Student: What surface does the binder cover on this target, a four helix bundle protein from Bacillota?

The target sequence: MTQKEFQAVFRKQVRQCEGLLIQKAKEYTGDNPDRLSAFKAAAAIQDSTPQRALAGMMAKHIISIYDMCFTDRKTFELAVWEEKITDSLNYLFLLKAVIKEELEHQSD

The starting minibinder, 92 residues long: GFSLLELKLILKQNVKYMNKQFDDFEKSAKKFLKKNKIDAKKQLKDARKDFDDQIDEVKGSDFAYNPIKLPLLLYSVYWNTIFNFVVDVLLK

The predicted pose of the binder on its target:
């Protein structure tokens, strides 16, 4: 794979991530201006943190990618890889947003 | 490593722990619903059923006897179920 080909793979992945995040924002937050509202609500019911909620939700997707990498007797279609990779990346983007907000509040 | 008997015990203990955690979630959710005067008994029943179904899937999976992946997968089932309940209640 050339440097140019890899850059095309990366750009496509970023577009896929963005599209799904926008779709999920509409589905999970509705008219709420806080993009993180559902994660905060889930955490609040459990007297926990949005970081812990996101880490929990993400764990199954990371485990799936790990196992797909070590599965010798089964091949997976590209669409399955893209689903697992896109979900995992988006949980990490959301986690970054949660951490950034928390650190900004601690600084203020 | 762990013997098969040890792995079966680890599975039983982890499932018991997660069932207790979900029971506590149901109590907290009922308090939240009463406080906010929200009728979501169906959504809470659906969440319990989805949790139980996913726990059964984990118990029959290749991960049931992996002492590192098992607790992480159960924790993921737990939080995904809670999140789906919140979305169903707050955004319906």
């Amino acid at each position: 794979m050339t440097q140019k080909e890899f850059q095309a793979v990366f750009r496509k992945q970023v577009r896929q991530c963005e599209g799904l995040l926008i779709q999920k924002a509409k589905e999970y937050t509705g008219d709420n201006p806080d993009r993180l509202s559902a994660f905060k609500a889930a955490a609040a019911i459990q007297d926990s943190t949005p970081q812990r909620a996101l880490a929990g939700m993400m764990a199954k997707h990371i485990i799936s990618i790990y196992d797909m990498c070590f599965t010798d007797r089964k091949t997976f279609e590209l669409a399955v890889w893209e689903e697992k990779i896109t979900d995992s990346l988006n949980y990490l983007f959301l986690l970054k947003a949660v951490i950034k907000e928390e650190l900004e509040h601690q600084s203020d | 490593g762990f013997s098969l008997l040890e792995l079966k015990l680890i599975l039983k203990q982890n499932v018991k722990y997660m069932n207790k955690q979900f029971d506590d979630f149901e109590k907290s959710a009922k308090k939240f619903l009463k406080k906010n005067k929200i009728d979501a008994k169906k959504q809470l029943k659906d969440a319990r059923k989805d949790f139980d179904d996913q726990i059964d899937e984990v118990k029959g999976s290749d991960f049931a006897y992996n002492p590192i992946k098992l607790p992480l997968l159960l924790y993921s089932v737990y939080w995904n179920t809670i999140f789906n309940f919140v979305v169903d209640v707050l955004l319906k």

Tutor: It covers a mostly helical face, where alanines and a glycine lie among larger hydrophobic residues and some polar ones. The binder lays helix 3 along it, with further contacts from helix 1 and a loop. All structures and binding outcomes here are computed, not measured. Each step is compared with the parent, the best design so far.

Student: Binder N80, in helix 3, touches target M57 and hydrogen-bonds to its backbone. Does N80E damage the interface?

Tutor: No, binding is predicted to hold. The glutamate leaves target M57 for a salt bridge with target K60, apparently an even trade. A tie leaves the parent unchanged.

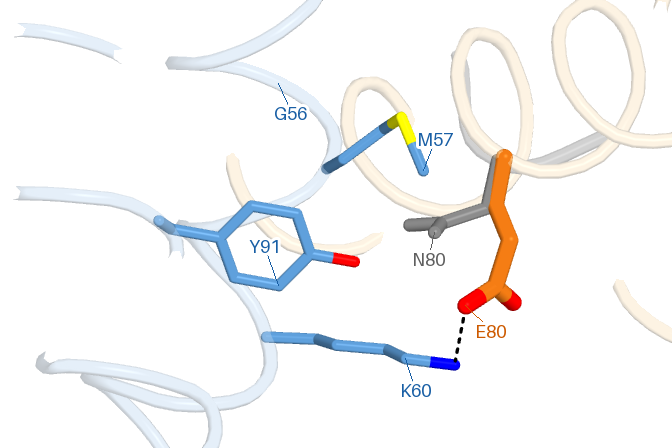
N80E, with the old side chain gray, the new one orange, and target G56, M57, K60 and Y91 blue. Throughout, dashed lines are the polar contacts of just the one model drawn; the description keeps to bonds found in a majority of the models.

Student: Binder L72, in helix 3, only grazes target A59 and I63. Where does L72F stand relative to the parent?

Tutor: Level with it in the predictions. The ring skims the same residues, so its extra bulk seems to add little.

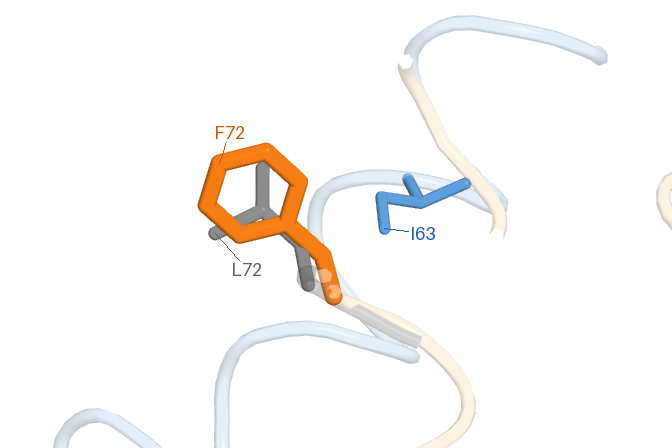
L72F beside target I63.

Student: Binder I82, in helix 3, rests against target A42 and Q46. What consequence does I82R have?

Tutor: Predicted binding is essentially unchanged. Arginine lies along target Q46 and hydrogen-bonds to it and to the backbone of target A42 and A43, perhaps offsetting lost hydrophobic contact.

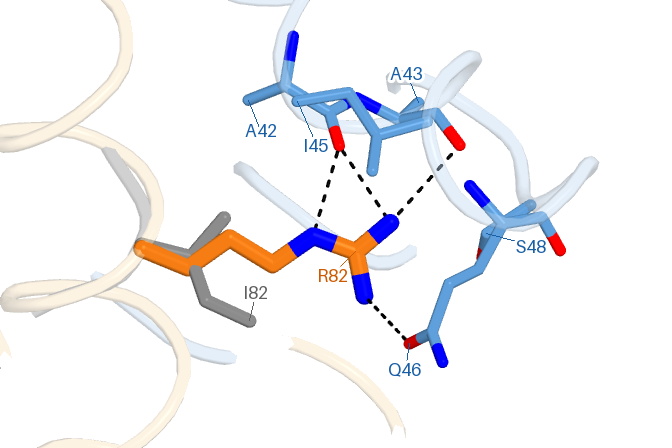
I82R with target A42, A43, I45 and Q46.

Student: In helix 3, binder F83 nestles among target Y28, A38, F39 and M57, while binder L90 brushes target A41. Does F83W+L90I harm the interface?

Tutor: Yes, predicted binding suffers badly, and no reliable bound arrangement emerges. Tryptophan may be too large for that hydrophobic pocket, though neither replacement can be blamed alone.

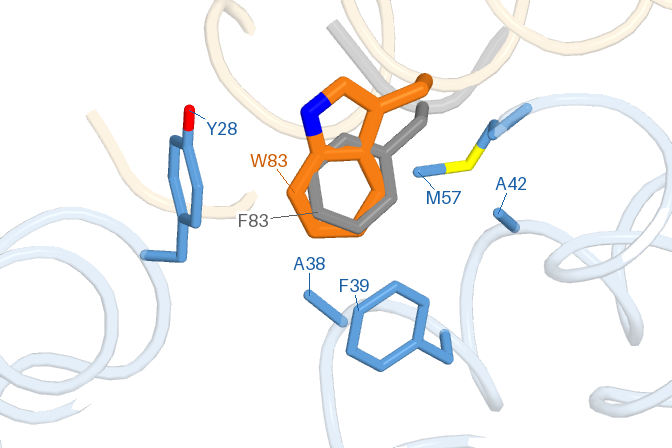
F83W among target Y28, A38, F39 and M57.

Student: I82V+F83E alters the binder residue in that pocket and its neighbour on target A42 and Q46. Where does it stand?

Tutor: Far behind the parent in predicted binding, again without a dependable model of the complex. Burying a charge among hydrophobic residues is probably costly, but the shorter valine may contribute.

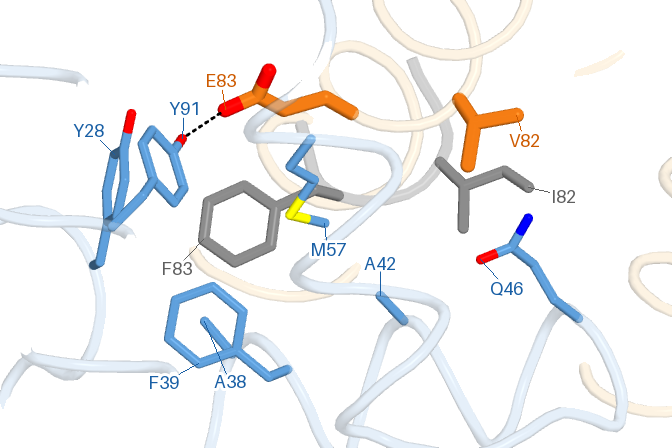
I82V+F83E with target Y28, A38, F39, A42, Q46 and M57.

Student: Binder L91, near the end of helix 3, touches target E27, Y28 and T29. What does L91Y do?

Tutor: Modelled binding becomes stronger, and this variant becomes the parent. Tyrosine gives up target E27, keeps Y28 and T29, and reaches N32, S37 and A38, hydrogen-bonding to S37. The ring plausibly covers this patch better than leucine.

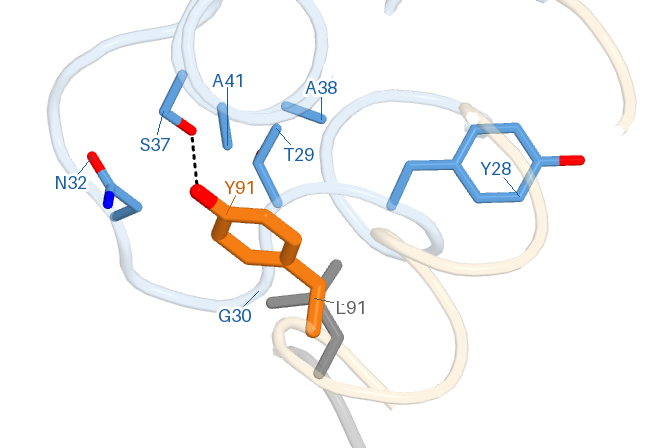
L91Y with target Y28, T29, N32, S37 and A38.

Student: Binder F63, in a loop, leans on target I63 and D67. Does F63Y damage the interface?

Tutor: No, it is predicted to benefit binding, and it is carried forward. The ring keeps both contacts and adds a hydrogen bond to target D67. A hydroxyl probably suits that carboxylate better than a bare ring edge does.

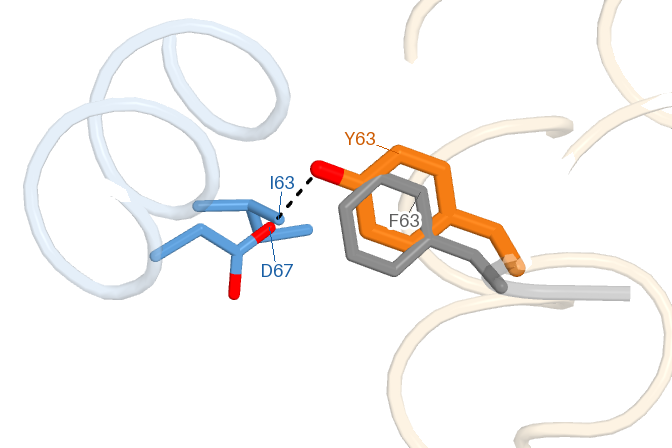
F63Y beside target I63 and D67.

Student: With binder Y63 now touching target I63 and bonded to target D67, where does Y63W stand?

Tutor: Behind the parent, by prediction. Tryptophan retains those contacts, hydrogen bond included, but binder L73 loses touch with target K60. The larger ring may disturb the fit nearby.

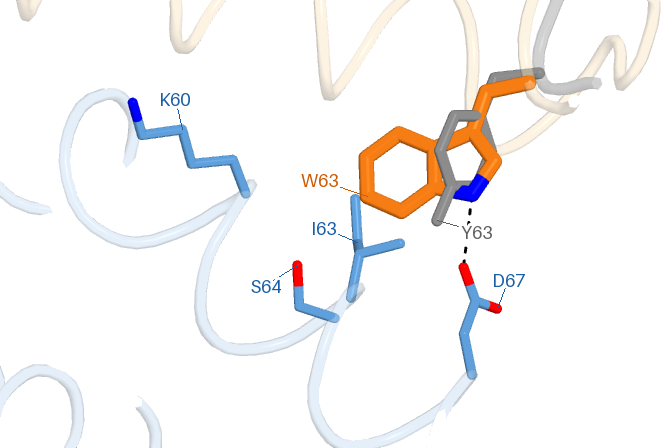
Y63W with target K60, I63, S64 and D67.

Student: Binder F25 reaches from helix 1 to target I45 and Q46. What is the effect of F25L?

Tutor: Computed binding becomes much weaker. Leucine still meets target Q46 but no longer I45, suggesting that covering this hydrophobic side chain matters and takes the ring's reach.

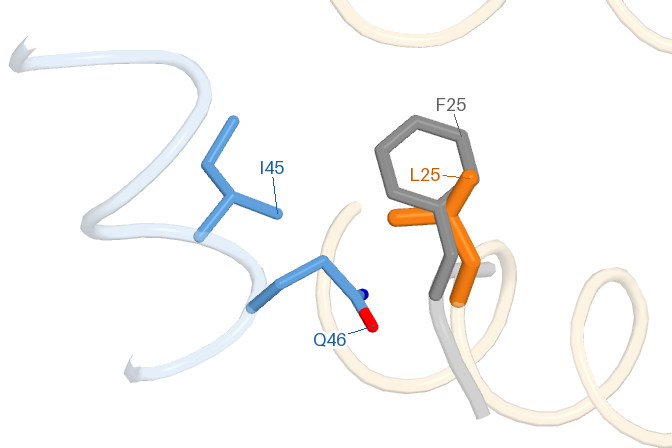
F25L beside target I45 and Q46.

Student: Binder Y91 sits against target Y28, T29, S37 and A38, with a hydrogen bond to S37. Does Y91F hurt?

Tutor: No, binding is expected to hold. Phenylalanine loses the bond but covers the same residues, plus target N32 and A41. The ring therefore seems more important than the hydroxyl. The parent keeps tyrosine.

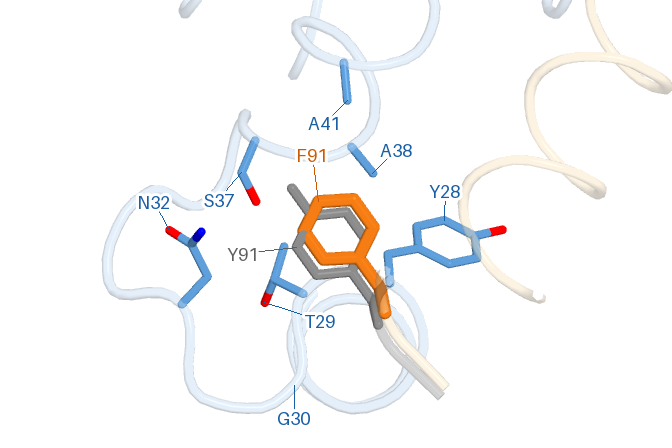
Y91F with target Y28, T29, N32, S37, A38 and A41.

Student: Binder W79, in helix 3, spreads over target A42, A43, Q46, S48, A53 and G56. How does W79N compare with the parent?

Tutor: They are predicted to be level. Asparagine keeps target A53 and G56 and hydrogen-bonds to Q46. Binder F25 loses its contact with target Q46, and binder Y78 its bond to it, while binder A29 meets target I45. The gains may balance the losses, so a broad footprint need not make a residue essential.

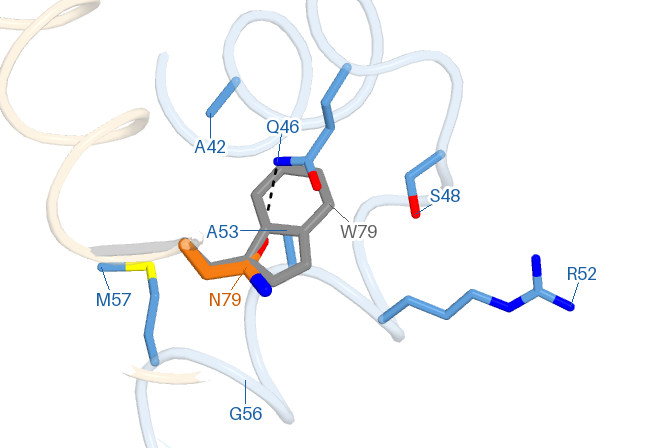
W79N with target A42, Q46, S48, A53 and G56.

Student: Binder V86, in helix 3, touches target A41 and A42. What follows from V86A?

Tutor: Predicted binding weakens. Alanine touches the same pair, binder F83 and F85 gain target A42 and I45 respectively, and binder Y75 loses a hydrogen bond to the backbone of target R52. These shifts give no clear explanation, though alanine may fill the space less snugly.

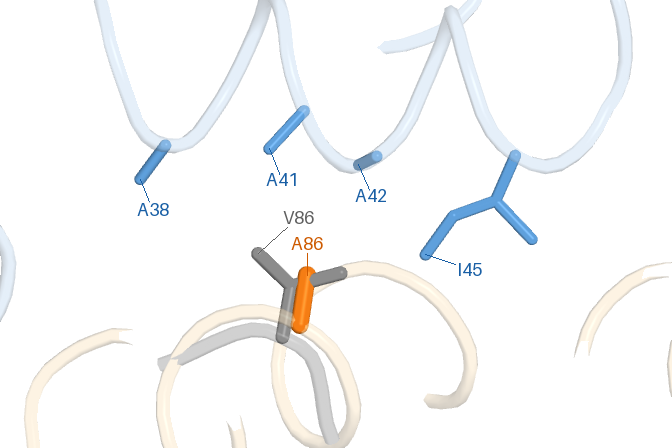
V86A with target A38, A41, A42 and I45.

Student: Back at binder N80, which bonds to the backbone of target M57, does N80M damage the interface?

Tutor: No, modelled binding holds. Methionine rests on target M57 without the hydrogen bond, which looks dispensable, as it does with glutamate.

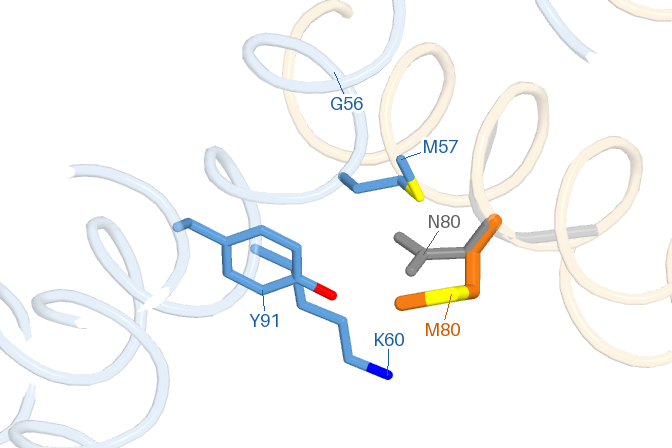
N80M with target G56, M57 and K60.

Student: Binder S76, in helix 3, hydrogen-bonds to the backbone of target G56, M57 and K60, and lies against K60. Where does S76Y stand?

Tutor: Level with the parent, as computed. Tyrosine lies across those residues without the bonds, and binder N80 loses its hold on target M57. The ring's surface may make up the difference.

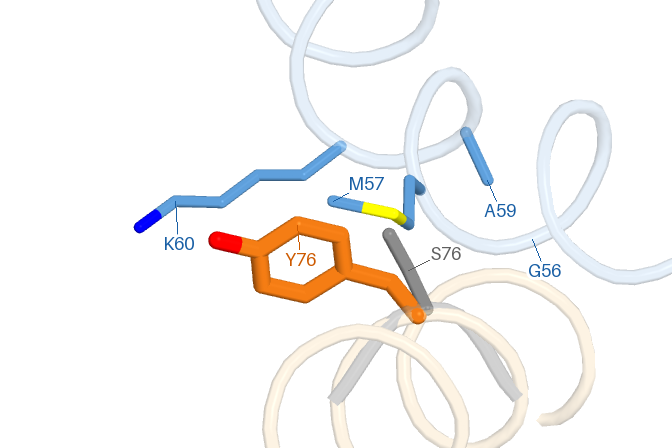
S76Y with target G56, M57, A59 and K60.

Student: What does Y91W do, given that binder Y91 covers target Y28, T29, S37 and A38?

Tutor: Binding is predicted to weaken. Tryptophan keeps target Y28 and T29 and bonds to the Y28 backbone, but it lies toward G30 and N32 in the target's loop, leaving S37 and A38. A single ring seems to fit this patch better.

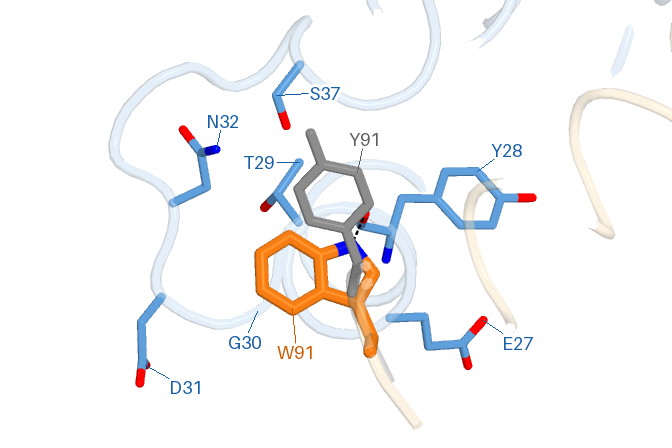
Y91W with target Y28, T29, G30, N32 and S37.

Student: Binder Y63 touches target I63 and bonds to target D67. Does Y63N harm the interface?

Tutor: No, predicted binding holds. Asparagine keeps the bond without the ring's packing, while binder Y91 loses its packing against target S37. Position 63 appears to favor a hydrogen-bond donor less bulky than tryptophan.

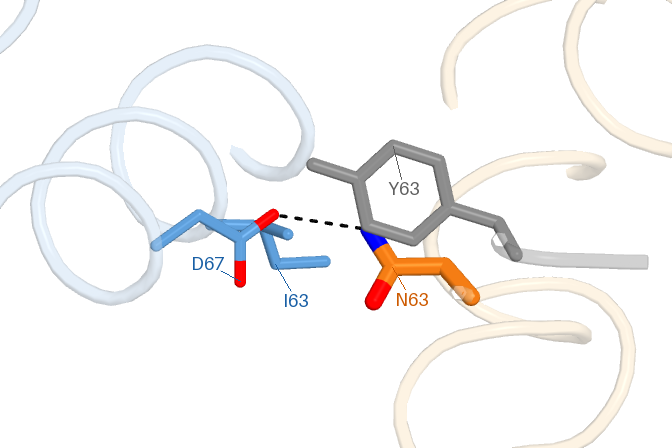
Y63N beside target I63 and D67.

Student: Binder I82 still rests on target A42 and Q46. Where does I82Y stand?

Tutor: Far behind the parent in the predictions. Tyrosine touches target A42, I45 and Q46 and bonds to the A42 backbone, and binder K92 gains target E27. But binder F25 loses target I45 and Q46, and binder F32 also loses target I45. The rigid ring probably crowds out binder F25, whereas flexible arginine lets it stay on target I45.

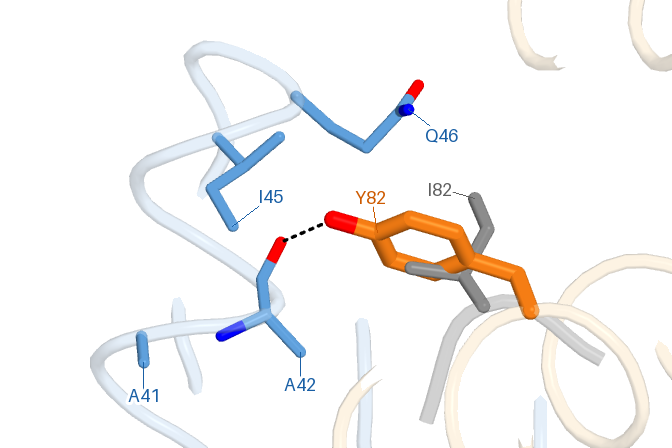
I82Y with target A41, A42, I45 and Q46.

Student: In helix 3, binder Y78 touches and hydrogen-bonds to target Q46, while binder F85 has no lasting contact with the target. What consequence does Y78L+F85W have?

Tutor: Computed binding becomes stronger, and both replacements join the parent. Leucine lets go of the target, and tryptophan only brushes target I45. Binder S28 gains a hydrogen bond to the backbone of target I45, while binder F32 and V86 lose target I45 and A41 respectively. Helix 1 may settle more favorably, but neither replacement can be credited alone.

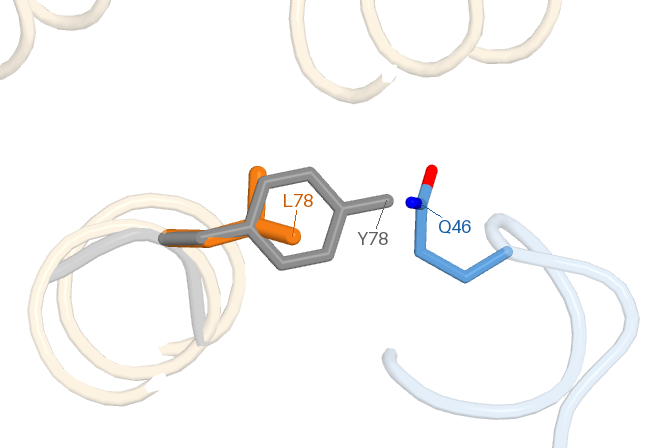
Y78L beside target Q46.

Student: Binder D62, in a loop, makes no consistent contact with the target. Does D62K damage the interface?

Tutor: No, binding is expected to hold, and the parent stays. Lysine only grazes target D67, probably too loosely for the opposite charges to help.

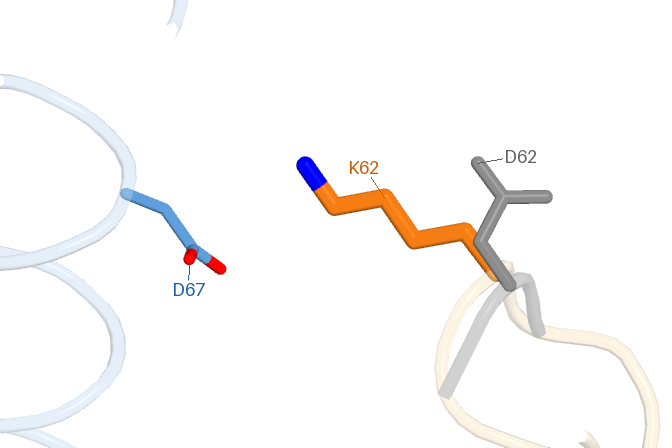
D62K beside target D67.

Student: Which design is best overall?

Tutor: The one carrying F63Y+Y78L+F85W+L91Y. It is predicted to bind far better than the start, and its interface is modelled with confidence.

Its sequence: GFSLLELKLILKQNVKYMNKQFDDFEKSAKKFLKKNKIDAKKQLKDARKDFDDQIDEVKGSDYAYNPIKLPLLLYSVLWNTIFNWVVDVLYK

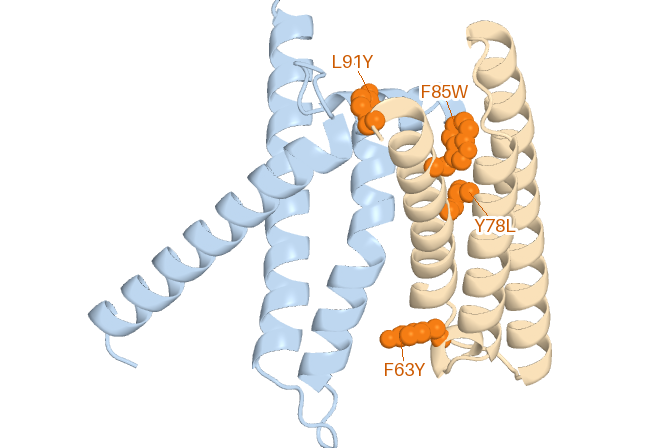
The final complex, with the target pale blue, the binder pale orange, and side chains that differ from the start as orange spheres.

Student: What does this target want from a binder?

Tutor: The predictions favor well-sized hydrophobic side chains: binder F25 over target I45, binder V86 rather than alanine against target A42, and tyrosine or phenylalanine at binder 91, spanning target Y28, S37 and A38. Binder F83 probably belongs in the pocket beside target F39 and M57, though that evidence comes from paired replacements. Binder 63 does best with tyrosine or asparagine bonding to target D67, and binder L78 and W85 are favored as a pair.

Binder 72, 76, 79 and 80 also line the interface, but tolerate the replacements tried, as binder 82 tolerates arginine. On the binder, the predictions argue against leucine at 25, tyrosine at 82, tryptophan at 63 or 91, and probably charge or extra bulk at 83. Above all, they favor keeping the target's hydrophobic patches covered, since a new hydrogen bond may not repay the packing it displaces.